Designing a minibinder for a MoaD/ThiS family protein

The target is a MoaD/ThiS family protein from Methanomicrobiaceae, possibly one domain of a longer chain. Its sequence is: MVSIEITVFARFKETFGGLRKLEISEDKCRDFSVKDALLKLCSETEGGYEVLFDSDEEILDSVLLMHNKKRISAGDADDIIIQDGDGIVLYPPVSGG

The binder is a 92-residue helical protein that starts as: SNLGEPVSEDSRQAALEMIDYVLSEHEKYVKEQKKKKKKSKAEKKRSKELAKIIKQIKALFKIYKINGYFVYKEAREIQRLGFKFFEILSEQ

Modelled complex:
Amino acid sequence: MVSIEITVFARFKETFGGLRKLEISEDKCRDFSVKDALLKLCSETEGGYEVLFDSDEEILDSVLLMHNKKRISAGDADDIIIQDGDGIVLYPPVSGG
Amino acid sequence: SNLGEPVSEDSRQAALEMIDYVLSEHEKYVKEQKKKKKKSKAEKKRSKELAKIIKQIKALFKIYKINGYFVYKEAREIQRLGFKFFEILSEQ
């Protein structure tokens, strides 16, 4: 069993709540990317997909990502394979009011 | 910066939440460091770098407490400092 934590900020809290924990069976997580973890989070959360992804399953530019306390790009998310105990952060970009 | 437009409510909330998150994680870090009887040069350098970021974060929060809002530059700096704080924590 692989367990990861997803920490969310601001508008992502409105959709996902607070801290989220995901459990993935070890036989299914061999090639399980950060992007796959976000897709799983969205599958468990009403309205989640539209907040994180566009119609082509690409992570929206409006999502700033951190993996294990390091900033990553949307492109990196597909290439990084999660490990047990990993942390992911979702943060919105700064915008005017 | 006091002349700029306030950031969106979402950006204001994100900045406040990042401040809380960073300060909380630093408190945990300091408590864990106090349990060590000996610290390497690298650990001492890391502690100093983290403390410098905390000082900058607190200064930005103090400005917020005076003004009641963040402007773009301040919210961007909080984001930058927050991500940098966690990158330094993840080193070694």
């Amino acid at each position: 069993m692989v367990s990861i934590e997803i920490t969310v900020f601001a508008r992502f809290k409105e959709t996902f709540g607070g801290l989220r924990k995901l459990e993935i069976s070890e036989d299914k997580c061999r090639d399980f990317s950060v992007k796959d973890a976000l897709l799983k989070l969205c599958s468990e959360t009403e309205g989640g997909y539209e907040v994180l992804f566009d119609s082509d399953e690409e992570i929206l530019d409006s999502v700033l990502l951190m993996h294990n306390k390091k900033r990553i790009s949307a492109g990196d998310a597909d290439d990084i394979i999660i490990q047990d105990g990993d942390g992911i952060v979702l943060y919105p970009p700064v915008s005017g009011g | 910066s006091n002349l700029g437009e306030p950031v969106s409510e979402d950006s204001r909330q994100a900045a406040l939440e990042m401040i809380d998150y960073v300060l909380s994680e630093h408190e945990k870090y300091v408590k864990e460091q106090k349990k060590k009887k000996k610290k390497s040069k690298a650990e001492k350098k890391r502690s100093k770098e983290l403390a410098k970021i905390i000082k900058q974060i607190k200064a930005l929060f103090k400005i917020y407490k005076i003004n009641g809002y963040f402007v773009y530059k301040e919210a961007r700096e909080i984001q930058r400092l927050g991500f940098k704080f966690f990158e330094i924590l993840s080193e070694q």

The target's site combines a strand surface (Phe9, Leu64, Met66, Tyr91), a charged helical patch (Arg11, Lys13, Glu14), a basic loop (Lys69 to Arg71) and the tail from Pro92 to Gly97. The binder meets it with an opening loop and helices 1 and 3.

All structures and binding changes here come from a computational model scoring predicted interfaces, not from measurement. Each mutant is built on and compared with the baseline, the best design so far. Replacements are always in the binder, and target residues are identified as such.

What happens when Phe83 in helix 3 becomes Met?

Result: The mutant is predicted to bind worse. Phe83 rests against target Leu64, Met66, Arg71 and Tyr91, whereas Met reaches only Leu64 and Met66. Glu87 also loses its backbone hydrogen bond to target Lys69. A broad ring probably spans this surface better than a slender chain.

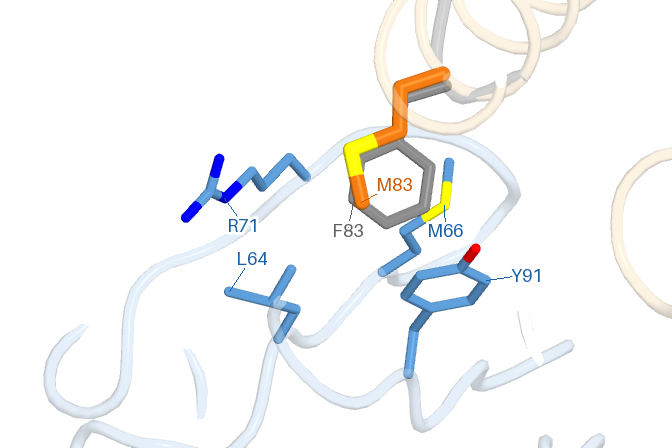
Phe83 to Met, with the old side chain gray, the new one orange, and target Leu64, Met66, Arg71 and Tyr91 blue. Only one of the repeated predictions is pictured each time, with dashes for its possible hydrogen bonds; only those that persist from model to model count as bonds in the text.

How do Glu17 to Lys, Met18 to Ser and Tyr21 to Phe in helix 1 fare with Glu87 to Asp in helix 3?

Result: The predicted effect is strongly negative. No reliable binding arrangement emerges. All three original helix 1 residues touch target Phe9, and Glu17 pairs with target Lys13, which a lysine might repel. The individual effects cannot be separated.

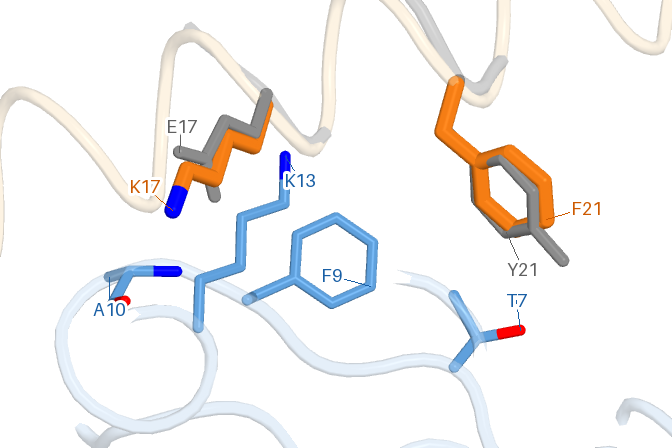
Glu17 to Lys and Tyr21 to Phe, overlaid on the baseline pose near target Phe9 and Lys13.

What about Val7 to Leu in the opening loop, with Glu17 to Ile, Ala75 to Leu and Phe86 to Glu?

Result: This mutant is far inferior by the score. Its placement is uncertain. Ile cannot reproduce Glu17's polar contacts, and Glu puts a charge where Phe86 covers target Met66, so either could contribute.

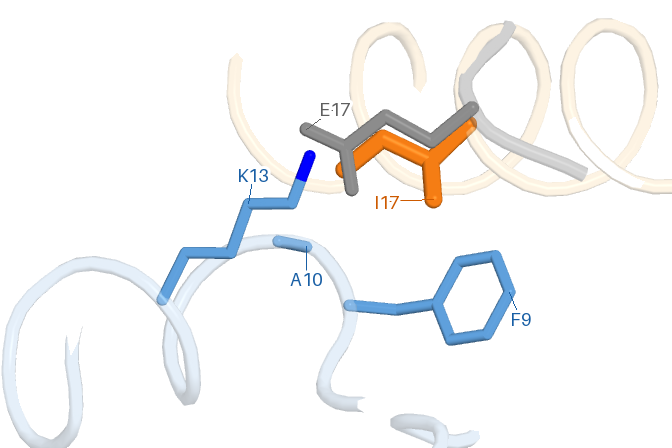
Glu17 to Ile, superimposed on the baseline pose beside target Phe9, Ala10 and Lys13.

What does Glu17 to Val do alone?

Result: It is predicted to bind much worse. The model cannot dock it with confidence. Glu17 lies against target Phe9, hydrogen-bonds to the target's Ala10 backbone and forms a salt bridge with target Lys13. Short, branched and nonpolar, Val presumably lacks the reach and the bonding group needed here.

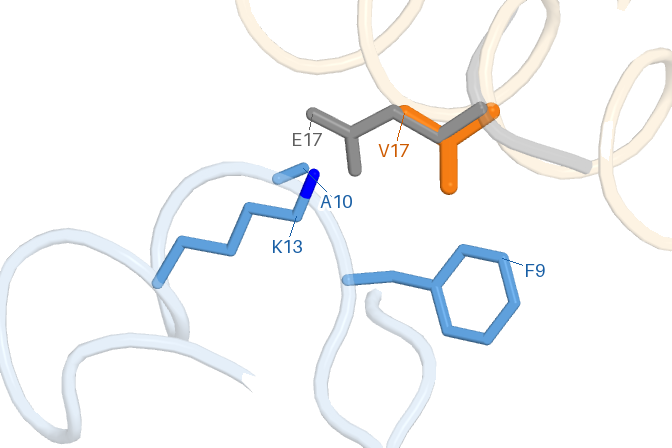
Glu17 to Val, with target Phe9, Ala10 and Lys13.

How does Ser8 to Ala in the opening loop combine with Gln79 to Leu in helix 3?

Result: The predicted effect is negative. Ala8 keeps the backbone pairing with target Ser95 but loses the hydroxyl's hydrogen bonds, and Ser11 loses a bond to the same residue. Leu79 touches target Tyr91 as Gln did. The thinner polar network is a plausible cause, though not isolated.

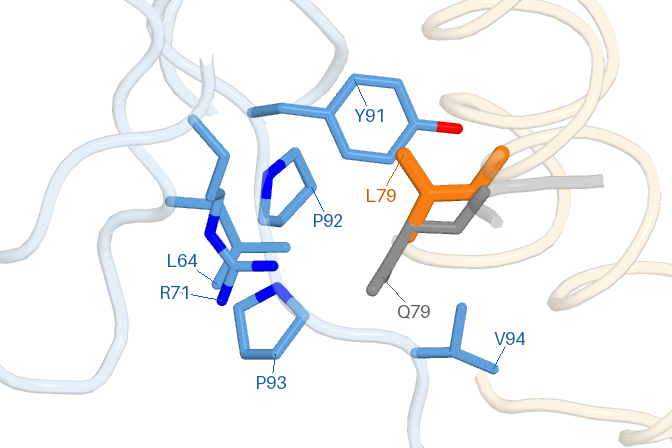
Gln79 to Leu, near target Leu64, Tyr91 and Val94.

What follows from Tyr21 to Asp in helix 1 and Arg76 to Glu in helix 3?

Result: The pair is inferior by the score. The binder adopts a different pose. Tyr21's packing on target Thr7 and Phe9 gives way to an Asp hydrogen bond with target Tyr91, while position 76 stays peripheral. The new bond may not repay the lost aromatic cover.

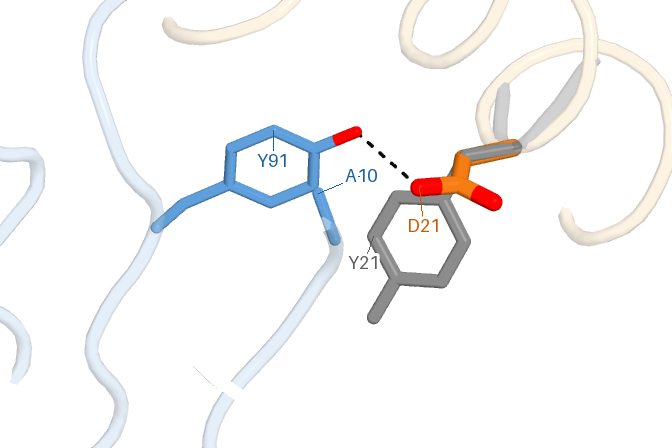
Tyr21 to Asp near target Ala10 and Tyr91, with the old binder laid onto the new pose.

What if Val7 to Asn joins Tyr72 to Met, Ala75 to Tyr and Glu87 to Trp in helix 3?

Result: The mutant is predicted to bind far worse. Positions 72 and 75 still touch target Val94, but Ser8 loses all its hydrogen bonds to target Ser95, and Trp87 only grazes target Lys69. Despite new contacts from Tyr21 and Gln79, the hold on the tail appears looser.

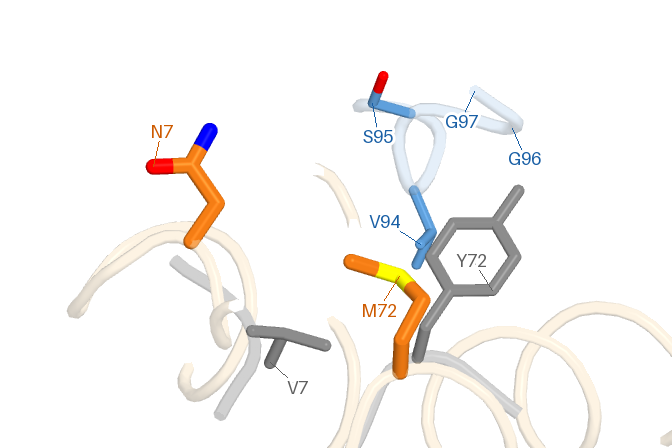
Tyr72 to Met and Val7 to Asn, along the target tail from Val94 to Gly97.

How does helix 1 respond to Asp10 to Tyr and Met18 to Gln?

Result: The predicted effect is sharply negative. No dependable complex is modelled. Tyr cannot replace Asp10's salt bridge with target Arg11, and Gln brings a polar amide to where Met18 meets target Phe9 and Tyr91. Either might be responsible.

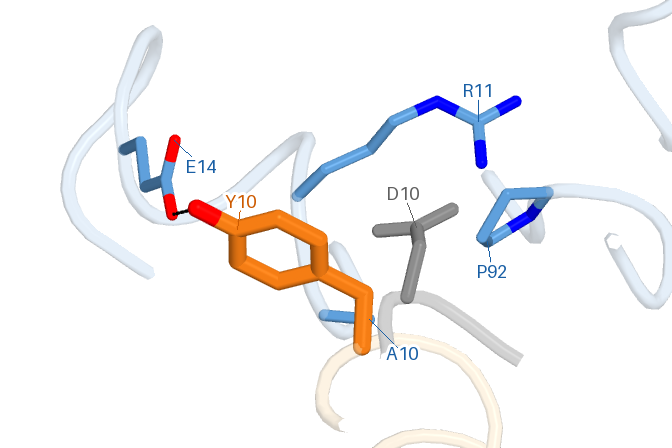
Asp10 to Tyr, with target Ala10, Arg11, Glu14 and Pro92.

What comes of Gln13 to Lys in helix 1 with Phe61 to Asp in helix 2?

Result: The mutant is superior by the score and becomes the baseline. The binder's new Lys13 retains contact with target Ala10 and adds a salt bridge to target Glu14. That charge pairing is a likely explanation, although position 61, which stays off the interface, could act indirectly.

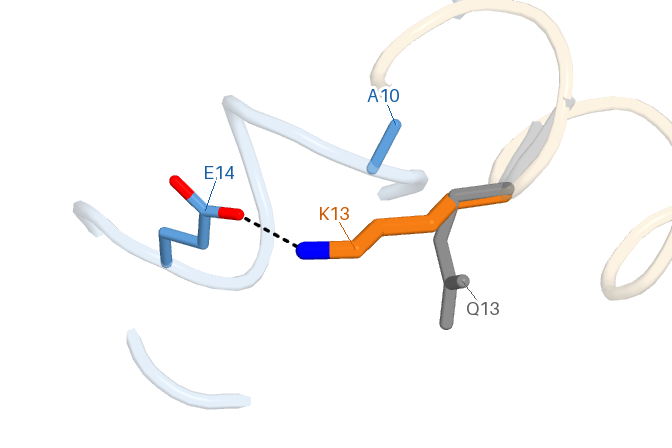
Gln13 to Lys, beside target Ala10 and Glu14.

What is the effect of Phe86 to Leu in helix 3?

Result: It is predicted to bind better and is carried forward. Leu touches target Met66 and Lys69 just as Phe did. Elsewhere, Glu25 gains a salt bridge with target Lys69, while Glu17 loses its bridge to target Lys13. The smaller side chain may let the basic loop settle more favorably.

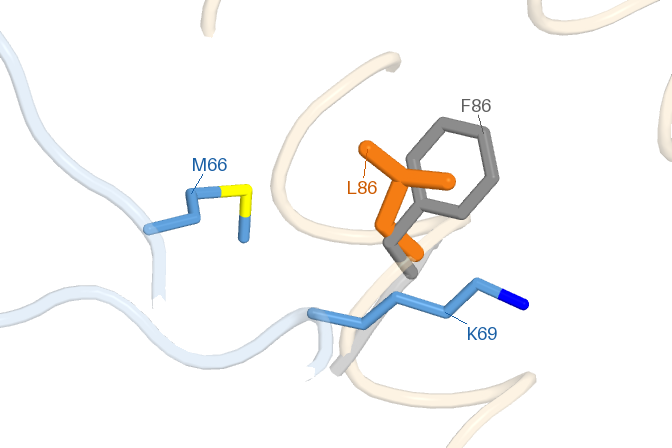
Phe86 to Leu, against target Met66 and Lys69.

What about Tyr21 to Asp with Tyr72 to Met, Phe83 to Glu and Leu89 to Ser in helix 3?

Result: By the score, this mutant is greatly inferior. Its pose cannot be trusted. Two rings covering the target's strands become acids, and Leu89, which leans on target Lys69, becomes small and polar. Lost hydrophobic packing probably matters.

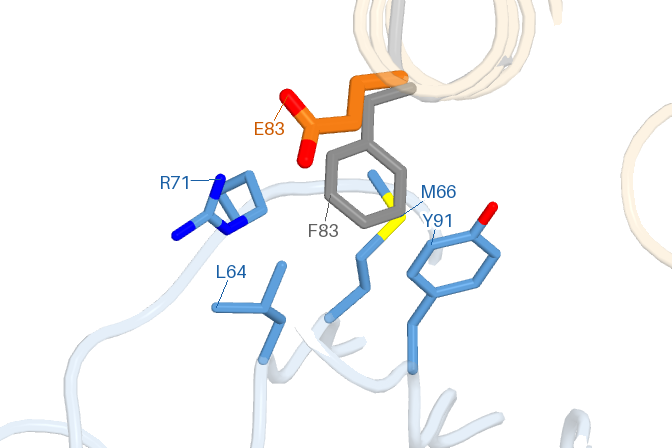
Phe83 to Glu, overlaid on the baseline pose at target Leu64, Met66, Arg71 and Tyr91.

What does Ala15 to Gly do in helix 1?

Result: The predicted effect is neutral, and the baseline stays. Both residues merely brush target Tyr91, so the methyl group seems to contribute little.

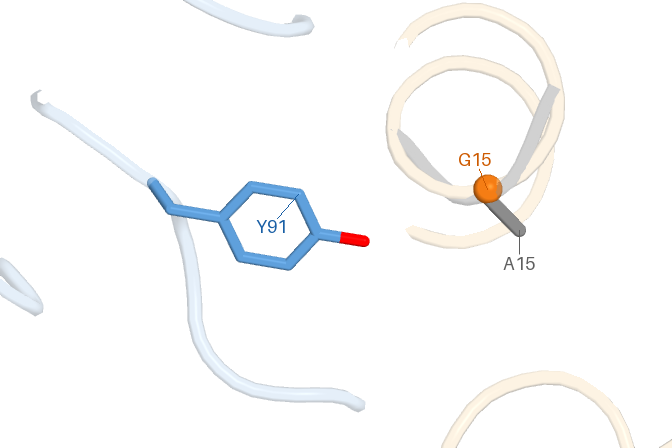
Ala15 to Gly, near target Tyr91.

How does Ile57 to Leu in helix 2 fare with Tyr72 to Arg, Arg76 to Leu and Lys84 to Gln in helix 3?

Result: The mutant is predicted to bind better, and all four replacements enter the baseline. Tyr72 only packed against target Val94; Arg also reaches target Gly97 and hydrogen-bonds to the target backbone at Val94 and Gly96. Leu76 keeps contact with target Val94, Glu5 now touches target Gly97, and positions 57 and 84 make no lasting contact. Arg's long, hydrogen-donating side chain plausibly suits the exposed tail, but it is not tested alone.

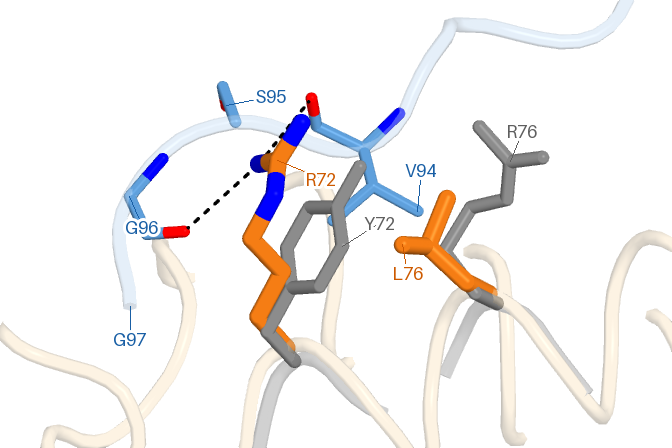
Tyr72 to Arg and Arg76 to Leu, beside target Val94 through Gly97.

What happens with Glu5 to Asn and Ser8 to Thr in the opening loop, plus Ala14 to Leu and Tyr21 to Asp?

Result: The predicted effect is heavily negative. The binder has no convincing placement. Ala14 sits against target Tyr91 and Pro92, where Leu may be too bulky, but Tyr21's ring and two residues holding the tail change as well.

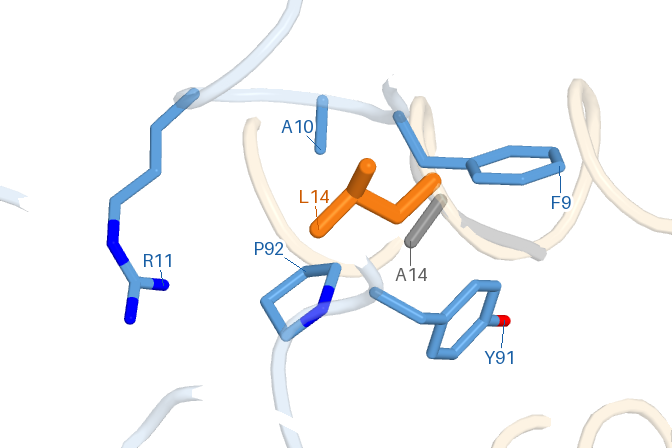
Ala14 to Leu, superimposed on the baseline pose near target Phe9, Tyr91 and Pro92.

What if Leu86 returns to Phe, together with Ser90 to Thr?

Result: The mutant is predicted to bind much worse. Both positions keep their partners among target Met66, Lys69 and Lys70. However, Glu87 loses a hydrogen bond to the target's Arg71 backbone, Leu89 leaves target Lys69 and Tyr21 leaves target Thr7. Glu17 regains its salt bridge, but the added bulk may unsettle helix 3.

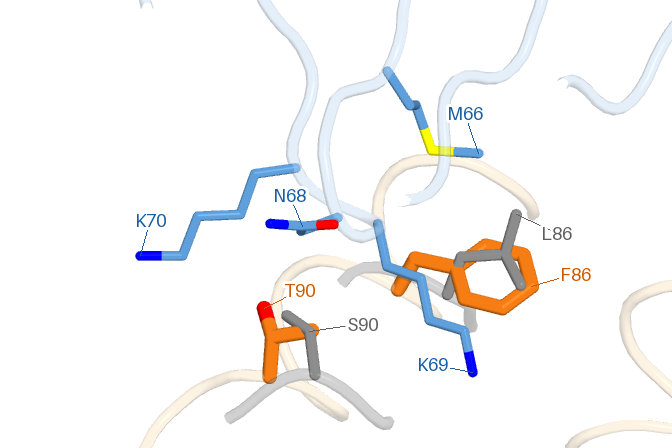
Ser90 to Thr and Leu86 to Phe, with target Met66, Lys69 and Lys70.

How do Ala14 to Leu and Glu17 to Gly work together in helix 1?

Result: They are far inferior by the score. Leu14 adds contact with target Phe9 and Ala10, but Ala14's backbone hydrogen bond to target Tyr91 disappears. Gly17 loses the bond to target Ala10 and scarcely touches target Phe9. Both crowding and the missing glutamate are possible causes.

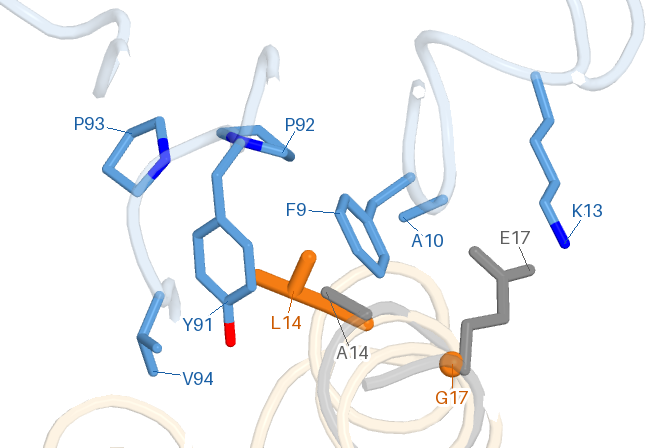
Ala14 to Leu and Glu17 to Gly, near target Phe9, Ala10 and Tyr91.

What does Met18 to Arg do in helix 1?

Result: Its predicted effect is strongly negative. Met18 contacts both target Phe9 and Tyr91, while Arg keeps only Tyr91. Phe83 also loses target Tyr91, and Glu5 and Arg72 lose target Gly97. A charge seems poorly suited to this hydrophobic center.

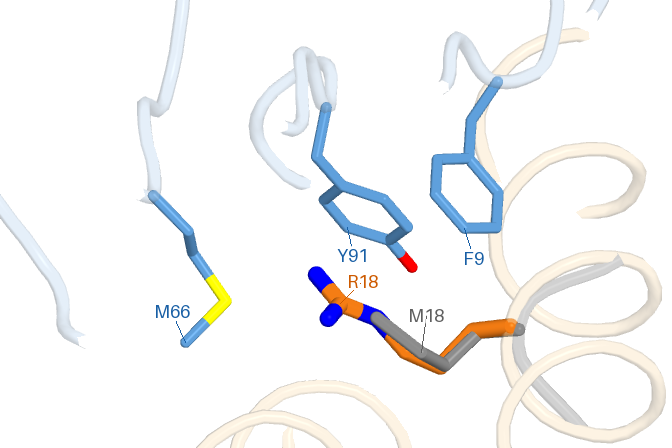
Met18 to Arg, among target Phe9, Met66 and Tyr91.

What comes of Glu17 to Asp with Glu87 to Lys?

Result: The mutant is predicted to bind far worse. Asp17 preserves Glu's contacts and adds a salt bridge to target Lys13, so its contacts do not explain the drop. Lys87 loses the hydrogen bond to target Arg71, and Leu89 leaves target Lys69. The basic loop may repel the new positive charge.

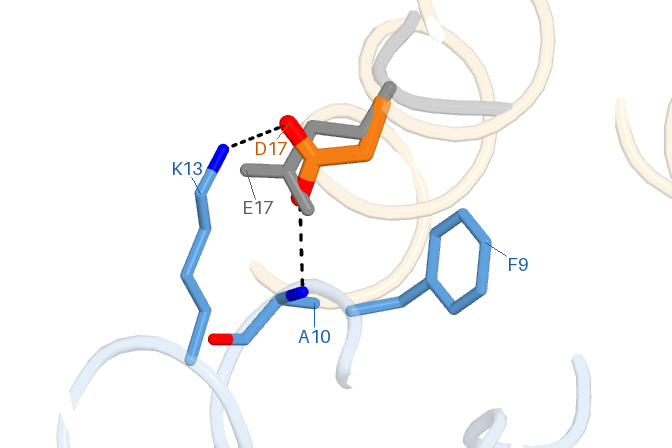
Glu17 to Asp, with target Phe9, Ala10 and Lys13.

What about Glu32 to Ala in helix 1, with Arg72 to Met, Leu76 to Tyr and Ser90 to Ala?

Result: The mutant is about level by the score, so the baseline stands. Met72 trades Arg's hydrogen bonds for packing along target Val94 to Gly96, and Tyr76 still touches target Val94. Ala90 loses target Lys70, and position 32 remains off the interface. Arg72's bonds thus appear dispensable in this combination.

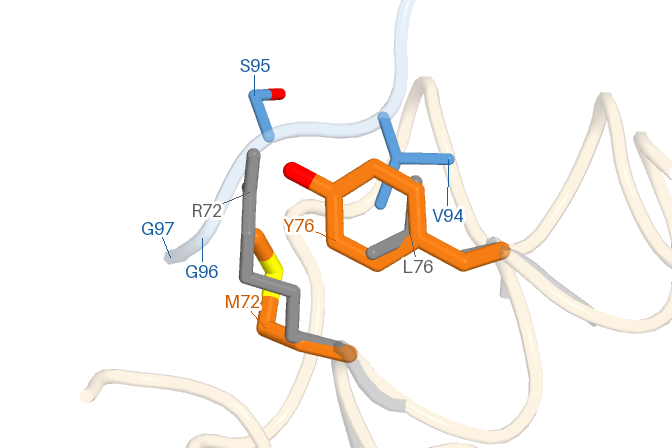
Arg72 to Met and Leu76 to Tyr, along target Val94 through Gly97.

The best design carries Gln13 to Lys, Ile57 to Leu, Phe61 to Asp, Tyr72 to Arg, Arg76 to Leu, Lys84 to Gln and Phe86 to Leu. It is predicted to bind far better than the start, with a confidently modelled interface. Its sequence is: SNLGEPVSEDSRKAALEMIDYVLSEHEKYVKEQKKKKKKSKAEKKRSKELAKIIKQLKALDKIYKINGYFVRKEALEIQRLGFQFLEILSEQ

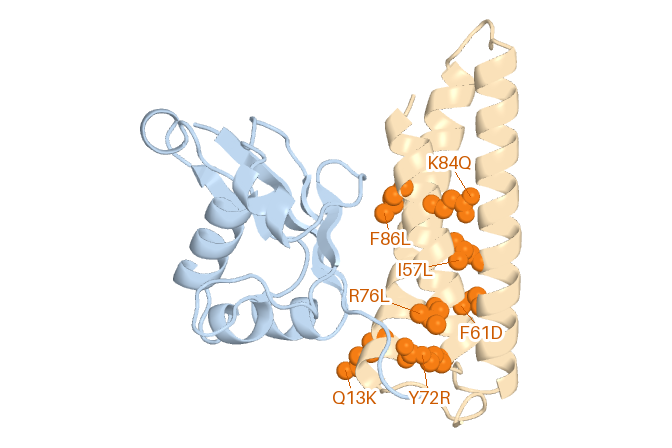
The final complex, with the target pale blue, the binder pale orange and the changed side chains as orange spheres.

The predictions favor a hydrophobic center over the target's strands: binder Met18 and aromatic Phe83 and, less directly tested, Tyr21 and a small Ala14. Leu is preferred to Phe at 86. Around this center they favor Glu17 bonding to the target backbone and, on evidence from combined replacements, Asp10 facing target Arg11, Lys13 facing target Glu14, and Glu87 beside the basic loop. The target's tail appears to suit serine hydroxyls at binder positions 8 and 11 and a long side chain at 72. The changes to avoid, according to these predictions, are charges in the hydrophobic center, a short nonpolar residue at 17, and probably extra bulk at 14 or near the basic loop.